The target is a TPM domain-containing protein from an unclassified Sphingomonas.

Target sequence: MTGRVVDTADLLPPDKEALLDRALVQTEQATRSQFVVVTLPTLGGRRIEDVGLDLGRTWKLGRLNVDDGVLLIVAPTERQVRIEVGYGLEGVLRDEEAKAIITDTIIPRIRSGDMPGAILAGSAAIIREINVPGATP

Starting binder sequence: MIEIVVEKRRFSLKARLEDGEVTVYYRYKDEEEWRVLFRISRKKYKEFVKMLADDVTSDRELLDYLFLFWFAQRQ

In silico complex, binder last:
């Protein structure tokens, strides 16, 4: 129900973290799709794809509906980012759109040393993609 | 009056800033008609500028951040 932003790497200023968390809660209420942002100080030698799968399974066991969800994962030590898209949203946020967000929005900010901006801009782009009418009638 | 248009796969988005108020529209690719998606009042847009405008680096990012802000301000 709460904790849509899990910033364990402490990358977001508190005011931006709160703003993003409110936006994610409201996006879920408007679309019935969960969007969660997770930052991890390190992947601990694991592949980000496997970490994404484990996180998705953990939230499915809770009260969250991950099949209709999106997970943004940022690992600053490895400088890796992943957008995990649930089956119910694949028609809305397709692989090519998710890749473009990473390539065009998130990665350039990471490369310039703006990790808070990478998370905010990336999250904003995902919110925009999943909230346009006609994407999921 | 300032107007920003971003083309996407199935639709276009438009943000129109007029008299300190922002209106965001959408339009399907095969249609001429723009439909209102949401508005941000003068007062709220001033808050947006204080919190987020310095983070915006392009017209597309402006539209993205307007979505984020609008959702964050909902009840």
């Amino acid at each position: 129900m709460t904790g849509r932003v899990v910033d364990t790497a402490d990358l977001l200023p508190p005011d931006k973290e709160a703003l993003l968390d409110r936006a994610l809660v409201q996006t879920e209420q408007a679309t019935r799709s969960q969007f969660v942002v997770v930052t991890l100080p390190t992947l601990g030698g694991r592949r980000i794809e496997d970490v994404g799968l484990d996180l998705g399974r953990t939230w499915k066991l809770g009260r969250l509906n991950v099949d209709d969800g999106v997970l943004l994962i940022v690992a600053p030590t490895e400088r890796q980012v992943r957008i995990e898209v649930g089956y119910g949203l694949e028609g809305v946020l397709r692989d090519e759109e998710a890749k473009a967000i990473i390539t065009d929005t998130i990665i350039p900010r990471i490369r310039s040393g703006d990790m808070p901006g990478a998370i905010l801009a990336g999250s904003a782009a995902i919110i925009r993609e999943i909230n346009v009418p006609g994407a999921t009638p | 009056m300032i107007e920003i248009v971003v083309e996407k796969r199935r639709f276009s988005l438009k943000a129109r800033l007029e008299d300190g108020e922002v209106t965001v529209y959408y339009r399907y690719k095969d249609e001429e008609e723009w439909r209102v998606l949401f508005r941000i009042s003068r007062k709220k847009y001033k808050e947006f500028v204080k919190m987020l405008a310095d983070d915006v680096t392009s017209d597309r990012e402006l539209l993205d951040y307007l979505f984020l802000f609008w959702f964050a301000q909902r009840q």

Every structure and binding outcome here is a computed prediction, and nothing has been measured.

## Mutant 1: M51L, D64M, F67E

With M51L in the binder's first helix and D64M and F67E in its second, predicted binding is much weaker. In the parent, Met51 rests on target Leu19, Asp64 forms a salt bridge with target Arg128, and Phe67 lies against target Arg128 and Asn131. The mutant cannot be placed reliably on the target, and no single edit can be blamed.

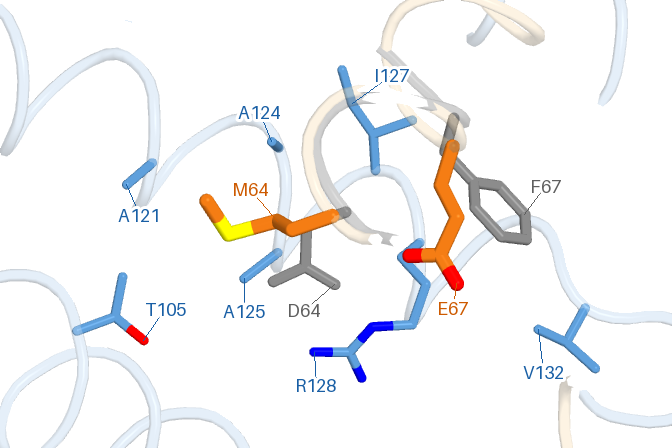
D64M and F67E overlaid on the parent's pose near target Ala124, Ala125 and Arg128, with old side chains gray, new ones orange and target residues blue. Each close-up shows one of several predicted models, with close polar atoms joined by dashes; some don't hold up in repeat predictions, and the text doesn't count them.

## Mutant 2: K8R

K8R, in a binder loop, is predicted to be strongly deleterious. Lys8 pairs with target Glu129 while lying against the like-charged target Arg128. Arginine keeps the charge, but its broader head may fit poorly there. That remains a guess, since the mutant has no dependable binding geometry.

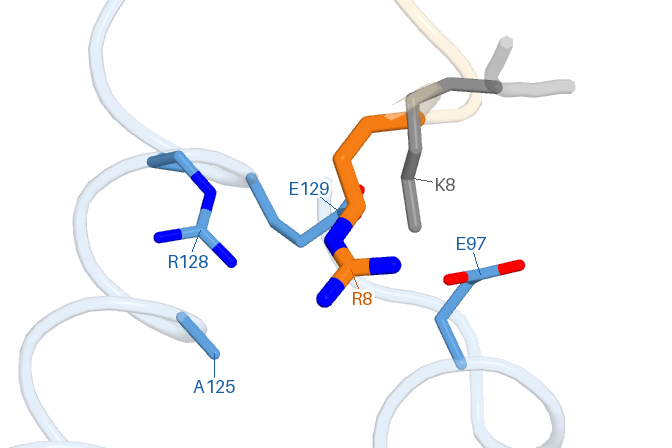
K8R beside target Glu97, Arg128 and Glu129.

## Mutant 3: R10M, A72L

Combining R10M in the same loop with A72L in the second helix leaves predicted binding essentially unchanged. Arg10 only grazes the target, and Met10 makes no lasting contact. Leu72 meets target Leu19, Arg22 and Ala23, but lacks Ala72's backbone hydrogen bond to that arginine. Small gains and losses may cancel, and the starting design remains the parent.

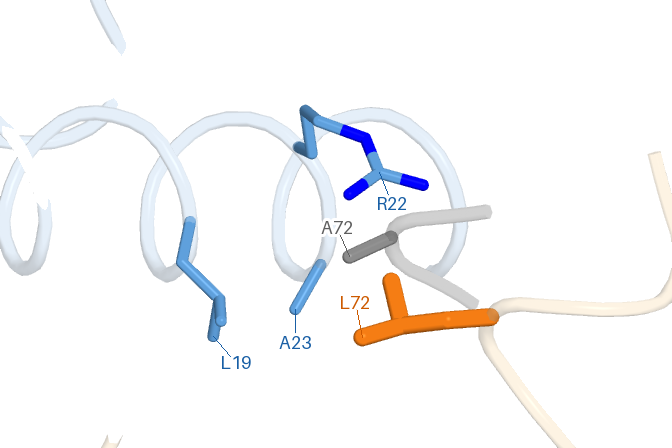
A72L beside target Leu19, Arg22 and Ala23.

## Mutant 4: L13N

After L13N, on the binder's second strand, predicted binding is much stronger. Leu13 simply leans on target Arg128, whereas Asn13 hydrogen-bonds to it. An amide oxygen probably suits the arginine's charged head better than a hydrocarbon does. Binder Lys8 and Arg9 also gain hydrogen bonds to the target backbone, at Arg128 and Gly91 respectively. This mutant becomes the parent.

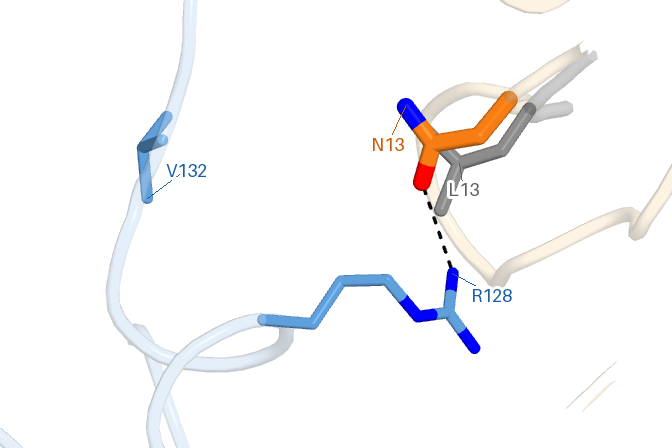
L13N with target Arg128 and Val132.

## Mutant 5: L52I, R60E, A72Q

The helix edits L52I, R60E and A72Q greatly reduce predicted binding. Two look attractive locally: Glu60 turns a repulsion with target Arg128 into a salt bridge, and Gln72 adds a hydrogen bond to target Arg22. However, Ile52 loses leucine's contacts with target Lys16 and Leu19, and binder Lys8 and Arg9 lose their bonds to the target backbone. These losses may outweigh the gains.

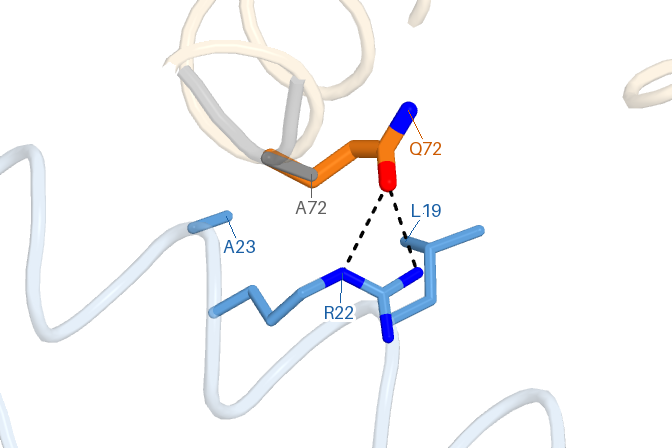
A72Q near target Leu19, Arg22 and Ala23.

## Mutant 6: T57V, D64S

When T57V, between the binder's helices, is paired with D64S, predicted binding is weaker. Residue 57 only brushes target Arg109 either way. Ser64 trades aspartate's salt bridge to target Arg128 for a hydrogen bond and loses contact with target Ala125, making it the likelier cause.

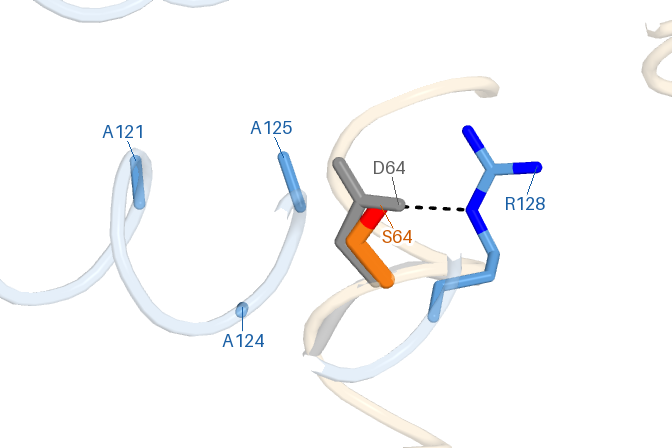
D64S facing target Ala124, Ala125 and Arg128.

## Mutant 7: N13L, D64S

Here D64S accompanies the reversion N13L, and predicted binding is sharply reduced. The edits replace two polar partners of target Arg128, and no credible complex emerges. Since the previous mutant also carries Ser64 and suffers less, the result supports the importance of binder Asn13.

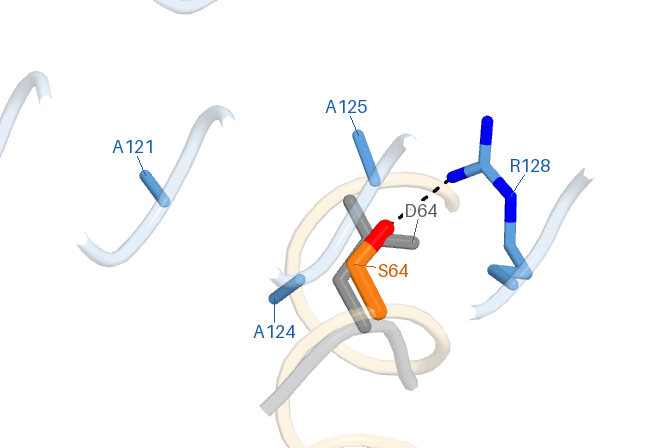
D64S among target Ala121, Ala124, Ala125 and Arg128.

## Mutant 8: R9N, R60W

R9N and R60W together are predicted to be highly deleterious. In the parent's loop, Arg9 forms a salt bridge with target Glu97 and bonds to the backbone of target Gly91. The shorter, neutral Asn9 holds on to neither. Trp60 removes a repulsion with target Arg128 but hardly reaches target Thr105, which probably offers little compensation.

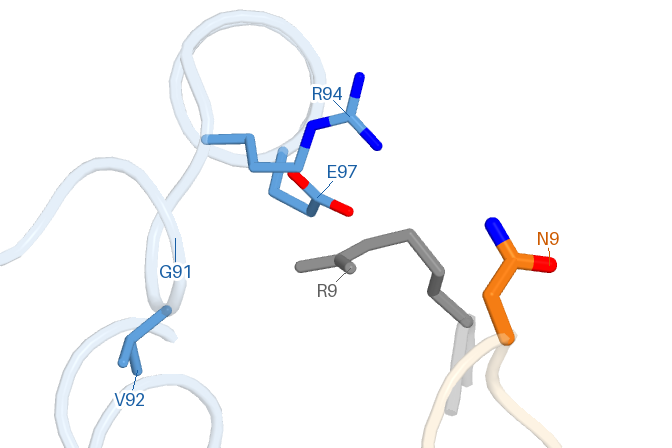
R9N with target Gly91, Arg94 and Glu97.

## Mutant 9: K8R, Y65R

Pairing K8R with Y65R in the second helix makes predicted binding far weaker. Tyr65 covers target Leu120, Ala121 and Ala124, while Arg65 keeps only the leucine contact and brings positive charge near target Lys16. Arg8 loses lysine's bond to the backbone of target Arg128, and the binder shifts. Both edits are suspect, given the earlier result for K8R alone.

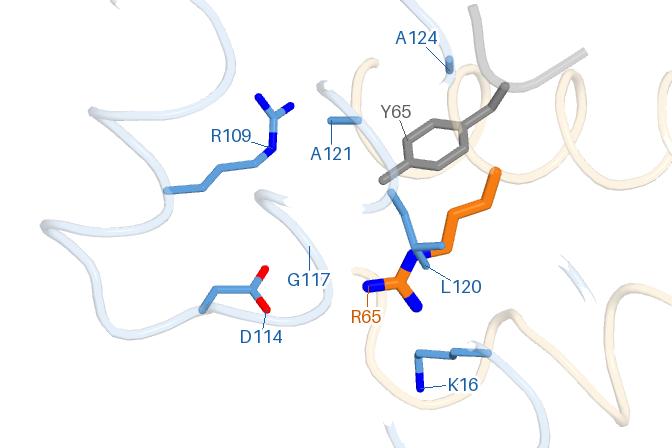
Y65R near target Lys16, Leu120, Ala121 and Ala124.

## Mutant 10: L37W

L37W, on the binder's fourth strand, reduces predicted binding. Leu37 scarcely meets the target, whereas tryptophan spreads across target Arg128, Asn131, Val132 and Pro133. Meanwhile, binder Lys8 and Arg9 lose their hydrogen bonds to the target backbone. The large ring may gain surface at the cost of rearranging that loop's contacts.

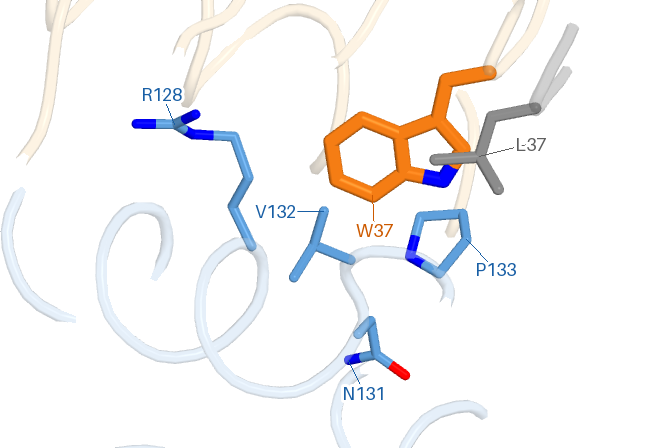
L37W against target Arg128, Asn131, Val132 and Pro133.

## Mutant 11: M51W, L63Y, F67V

For the helix edits M51W, L63Y and F67V, predicted binding is much weaker. The parent's Met51 contacts target Lys16 and Leu19, while its Leu63 and Phe67 both touch target Arg128. Resizing all three could spoil the fit, but the modelled complex is too uncertain to show how.

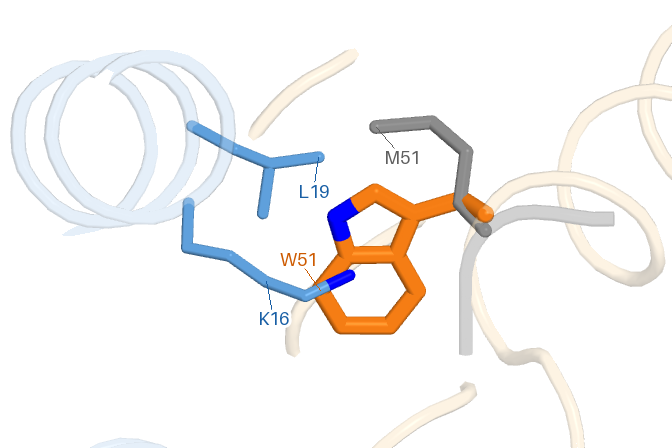
M51W beside target Lys16 and Leu19.

## Mutant 12: Y28L, L37W, T57K

L37W returns with the loop edits Y28L and T57K, and predicted binding is improved. Leu28 gives up tyrosine's hydrogen bond to the backbone of target Pro133 and settles against target Gly134 and Ala135. Trp37 covers the same residues as in mutant 10, and Lys57 makes fuller contact with target Arg109 than threonine does.

Because L37W alone is predicted to be deleterious, context matters. The smaller Leu28 may help accommodate the ring, though its effect cannot be separated from that of Lys57. All three edits enter the new parent.

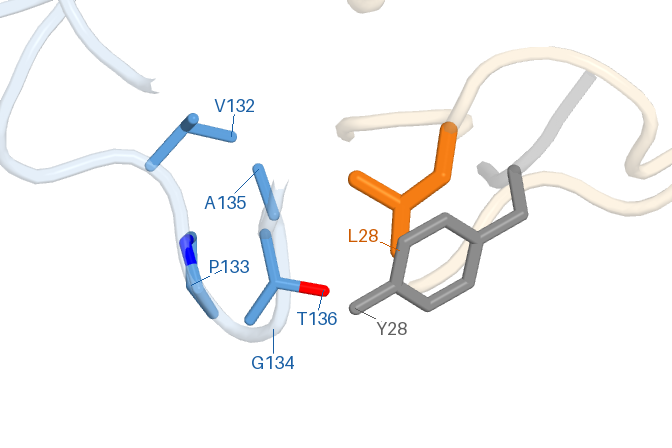
Y28L alongside target Pro133, Gly134 and Ala135.

## Mutant 13: D64A, A72Q

D64A and A72Q, both in the second helix, are predicted to be beneficial as a pair. Ala64 surrenders the salt bridge to target Arg128 but still touches target Ala124. Gln72 keeps alanine's contacts with target Leu19 and Ala23 and hydrogen-bonds to target Arg22 through both side chain and backbone. Binder Arg9 also gains bonds to the backbone of target Gly91 and Val92. These gains may more than repay the lost bridge, and both edits are carried forward.

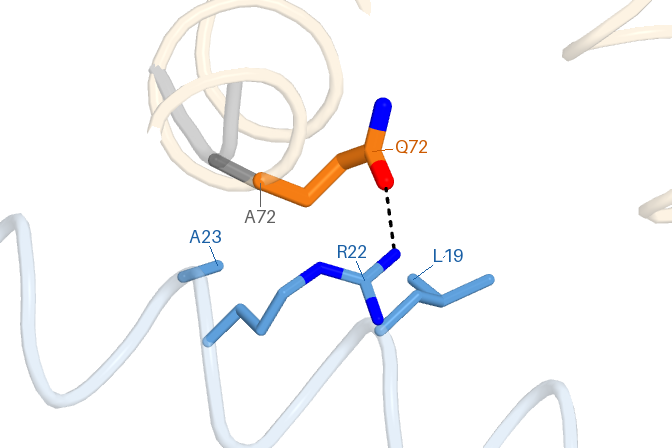
A72Q with target Leu19, Arg22 and Ala23.

## Mutant 14: W37F, D54E

With W37F and D54E, predicted binding is greatly reduced. Trp37 lies along target Asn131 to Gly134 and bonds to the backbone of target Ala135. Phenylalanine, smaller and without a ring NH, retains only target Pro133. Between the helices, Glu54 loses Asp54's salt bridge to target Arg109 despite having the same charge. Either loss could matter.

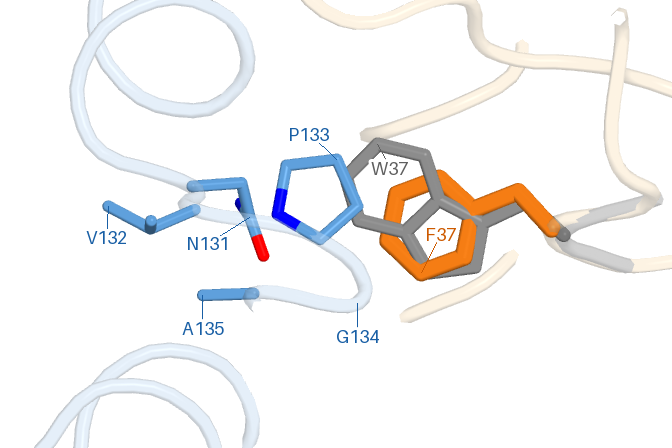
W37F beside the target stretch from Asn131 to Ala135.

## Mutant 15: S12P, W37T, E61D

The combination of S12P, W37T and E61D is predicted to be severely deleterious. It yields no trustworthy placement, so explanations are tentative. Proline may distort the binder's second strand, where Ser12 only skims target Arg128. Threonine lacks the broad surface of Trp37, and Asp61 may be too short to keep Glu61's salt bridge with target Arg109.

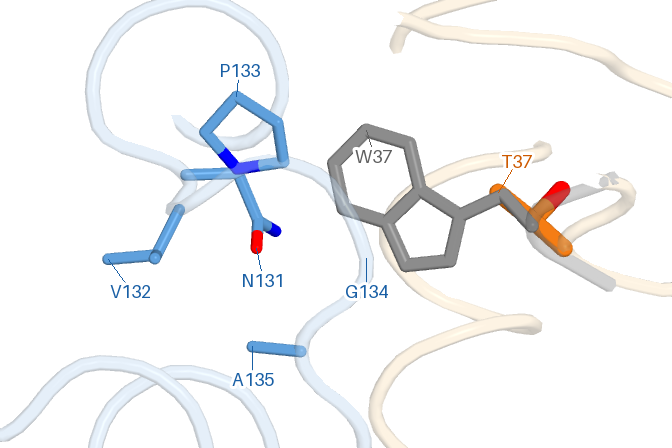
W37T overlaid on the parent's pose, with target Asn131 to Ala135.

## Mutant 16: R9K, A64D

R9K plus the reversion A64D gives weaker predicted binding. Asp64 recovers its salt bridge to target Arg128. Lys9, however, merely grazes target Glu96, losing arginine's bonds to target Gly91, Val92 and Glu97. Although the edits are not separated, this suggests that position 9 needs arginine's several hydrogen-bond donors as well as its charge.

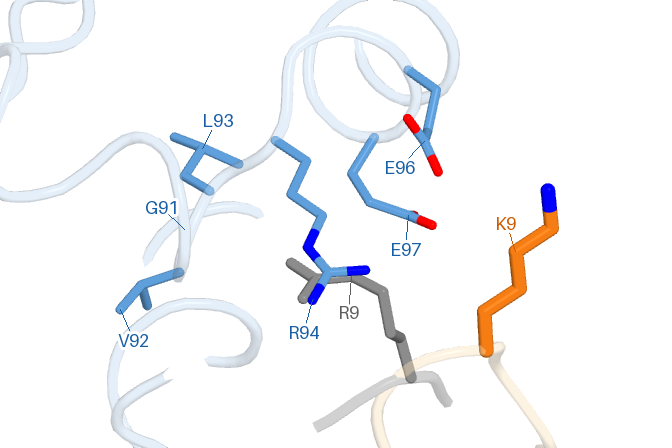
R9K near target Gly91, Val92, Glu96 and Glu97.

## Mutant 17: R10F, R74N

The loop edits R10F and R74N leave predicted binding far weaker. In this parent, Arg10 touches target Val92 and bonds to the backbone of target Glu129 and Asn131, while Arg74 rests on target Gln26 and Pro137. The mutant's placement is unreliable, but a phenyl ring cannot donate such bonds. R10M may be tolerated in mutant 3 because Arg10 contributes little in the starting design.

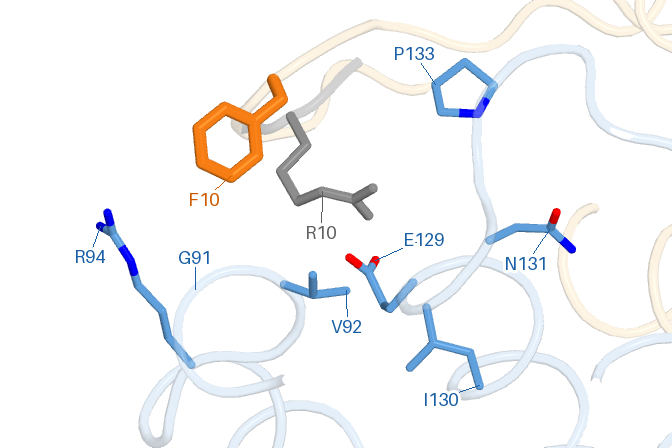
R10F overlaid on the parent's pose near target Val92, Glu129 and Asn131.

## Mutant 18: A64M

A64M on its own sharply reduces predicted binding. Ala64 sits against target Ala124, whereas methionine makes only glancing contact with target Ala124, Ala125 and Arg128. Binder Lys8, Met51 and Asp54 also lose contacts, suggesting that a long side chain here disturbs how the binder sits. The parent is retained.

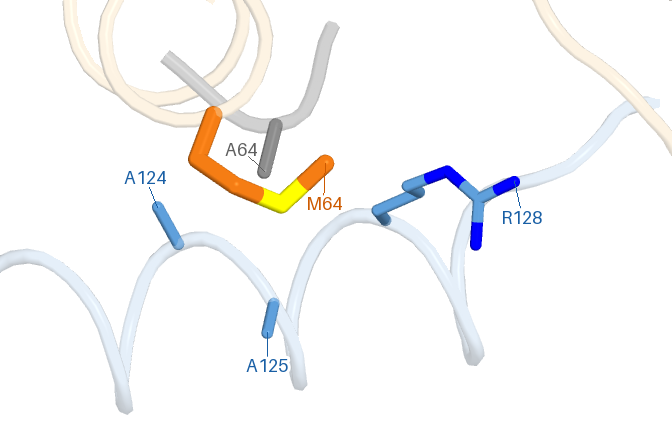
A64M facing target Ala124, Ala125 and Arg128.

## What the target wants from a binder

The best design is mutant 13, which carries L13N, Y28L, L37W, T57K, D64A and A72Q. Its modelled interface is confident, and its predicted binding is much stronger than that of the starting design.

Final binder sequence: MIEIVVEKRRFSNKARLEDGEVTVYYRLKDEEEWRVWFRISRKKYKEFVKMLADDVKSDRELLAYLFLFWFQQRQ

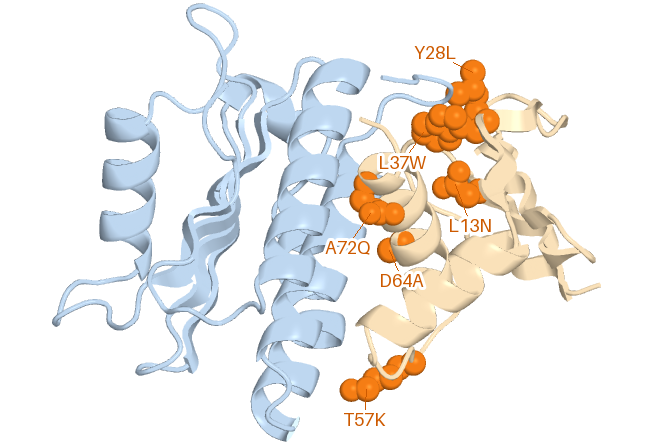
The whole final complex, with the target pale blue, the binder pale orange and side chains that differ from the start as orange spheres.

The predictions most clearly favor a hydrogen-bonding asparagine at binder position 13, facing target Arg128. In the nearby binder loop, they favor lysine at 8 and, on evidence from combined edits, arginines at 9 and 10 to reach target Glu97 and exposed backbone. Tryptophan at 37 suits the target loop around Pro133, but is favored only in the company of binder Leu28 and Lys57.

On the binder's helices, the modelled interface relies on nonpolar and aromatic side chains at 51, 65, 68 and 71, covering the target surface around Leu19, Ala23 and Ala124. Alanine at 64 and glutamine at 72 are favored together, while binder Asp54 and Glu61 supply acidic partners for target Arg109.

The predictions argue against methionine at 64 and, less directly, against positive charge at 65 or shrinking Trp37 once it is established. They also advise caution with conservative swaps, since exchanging lysine and arginine, or aspartate and glutamate, can preserve a charge yet lose the contact it makes.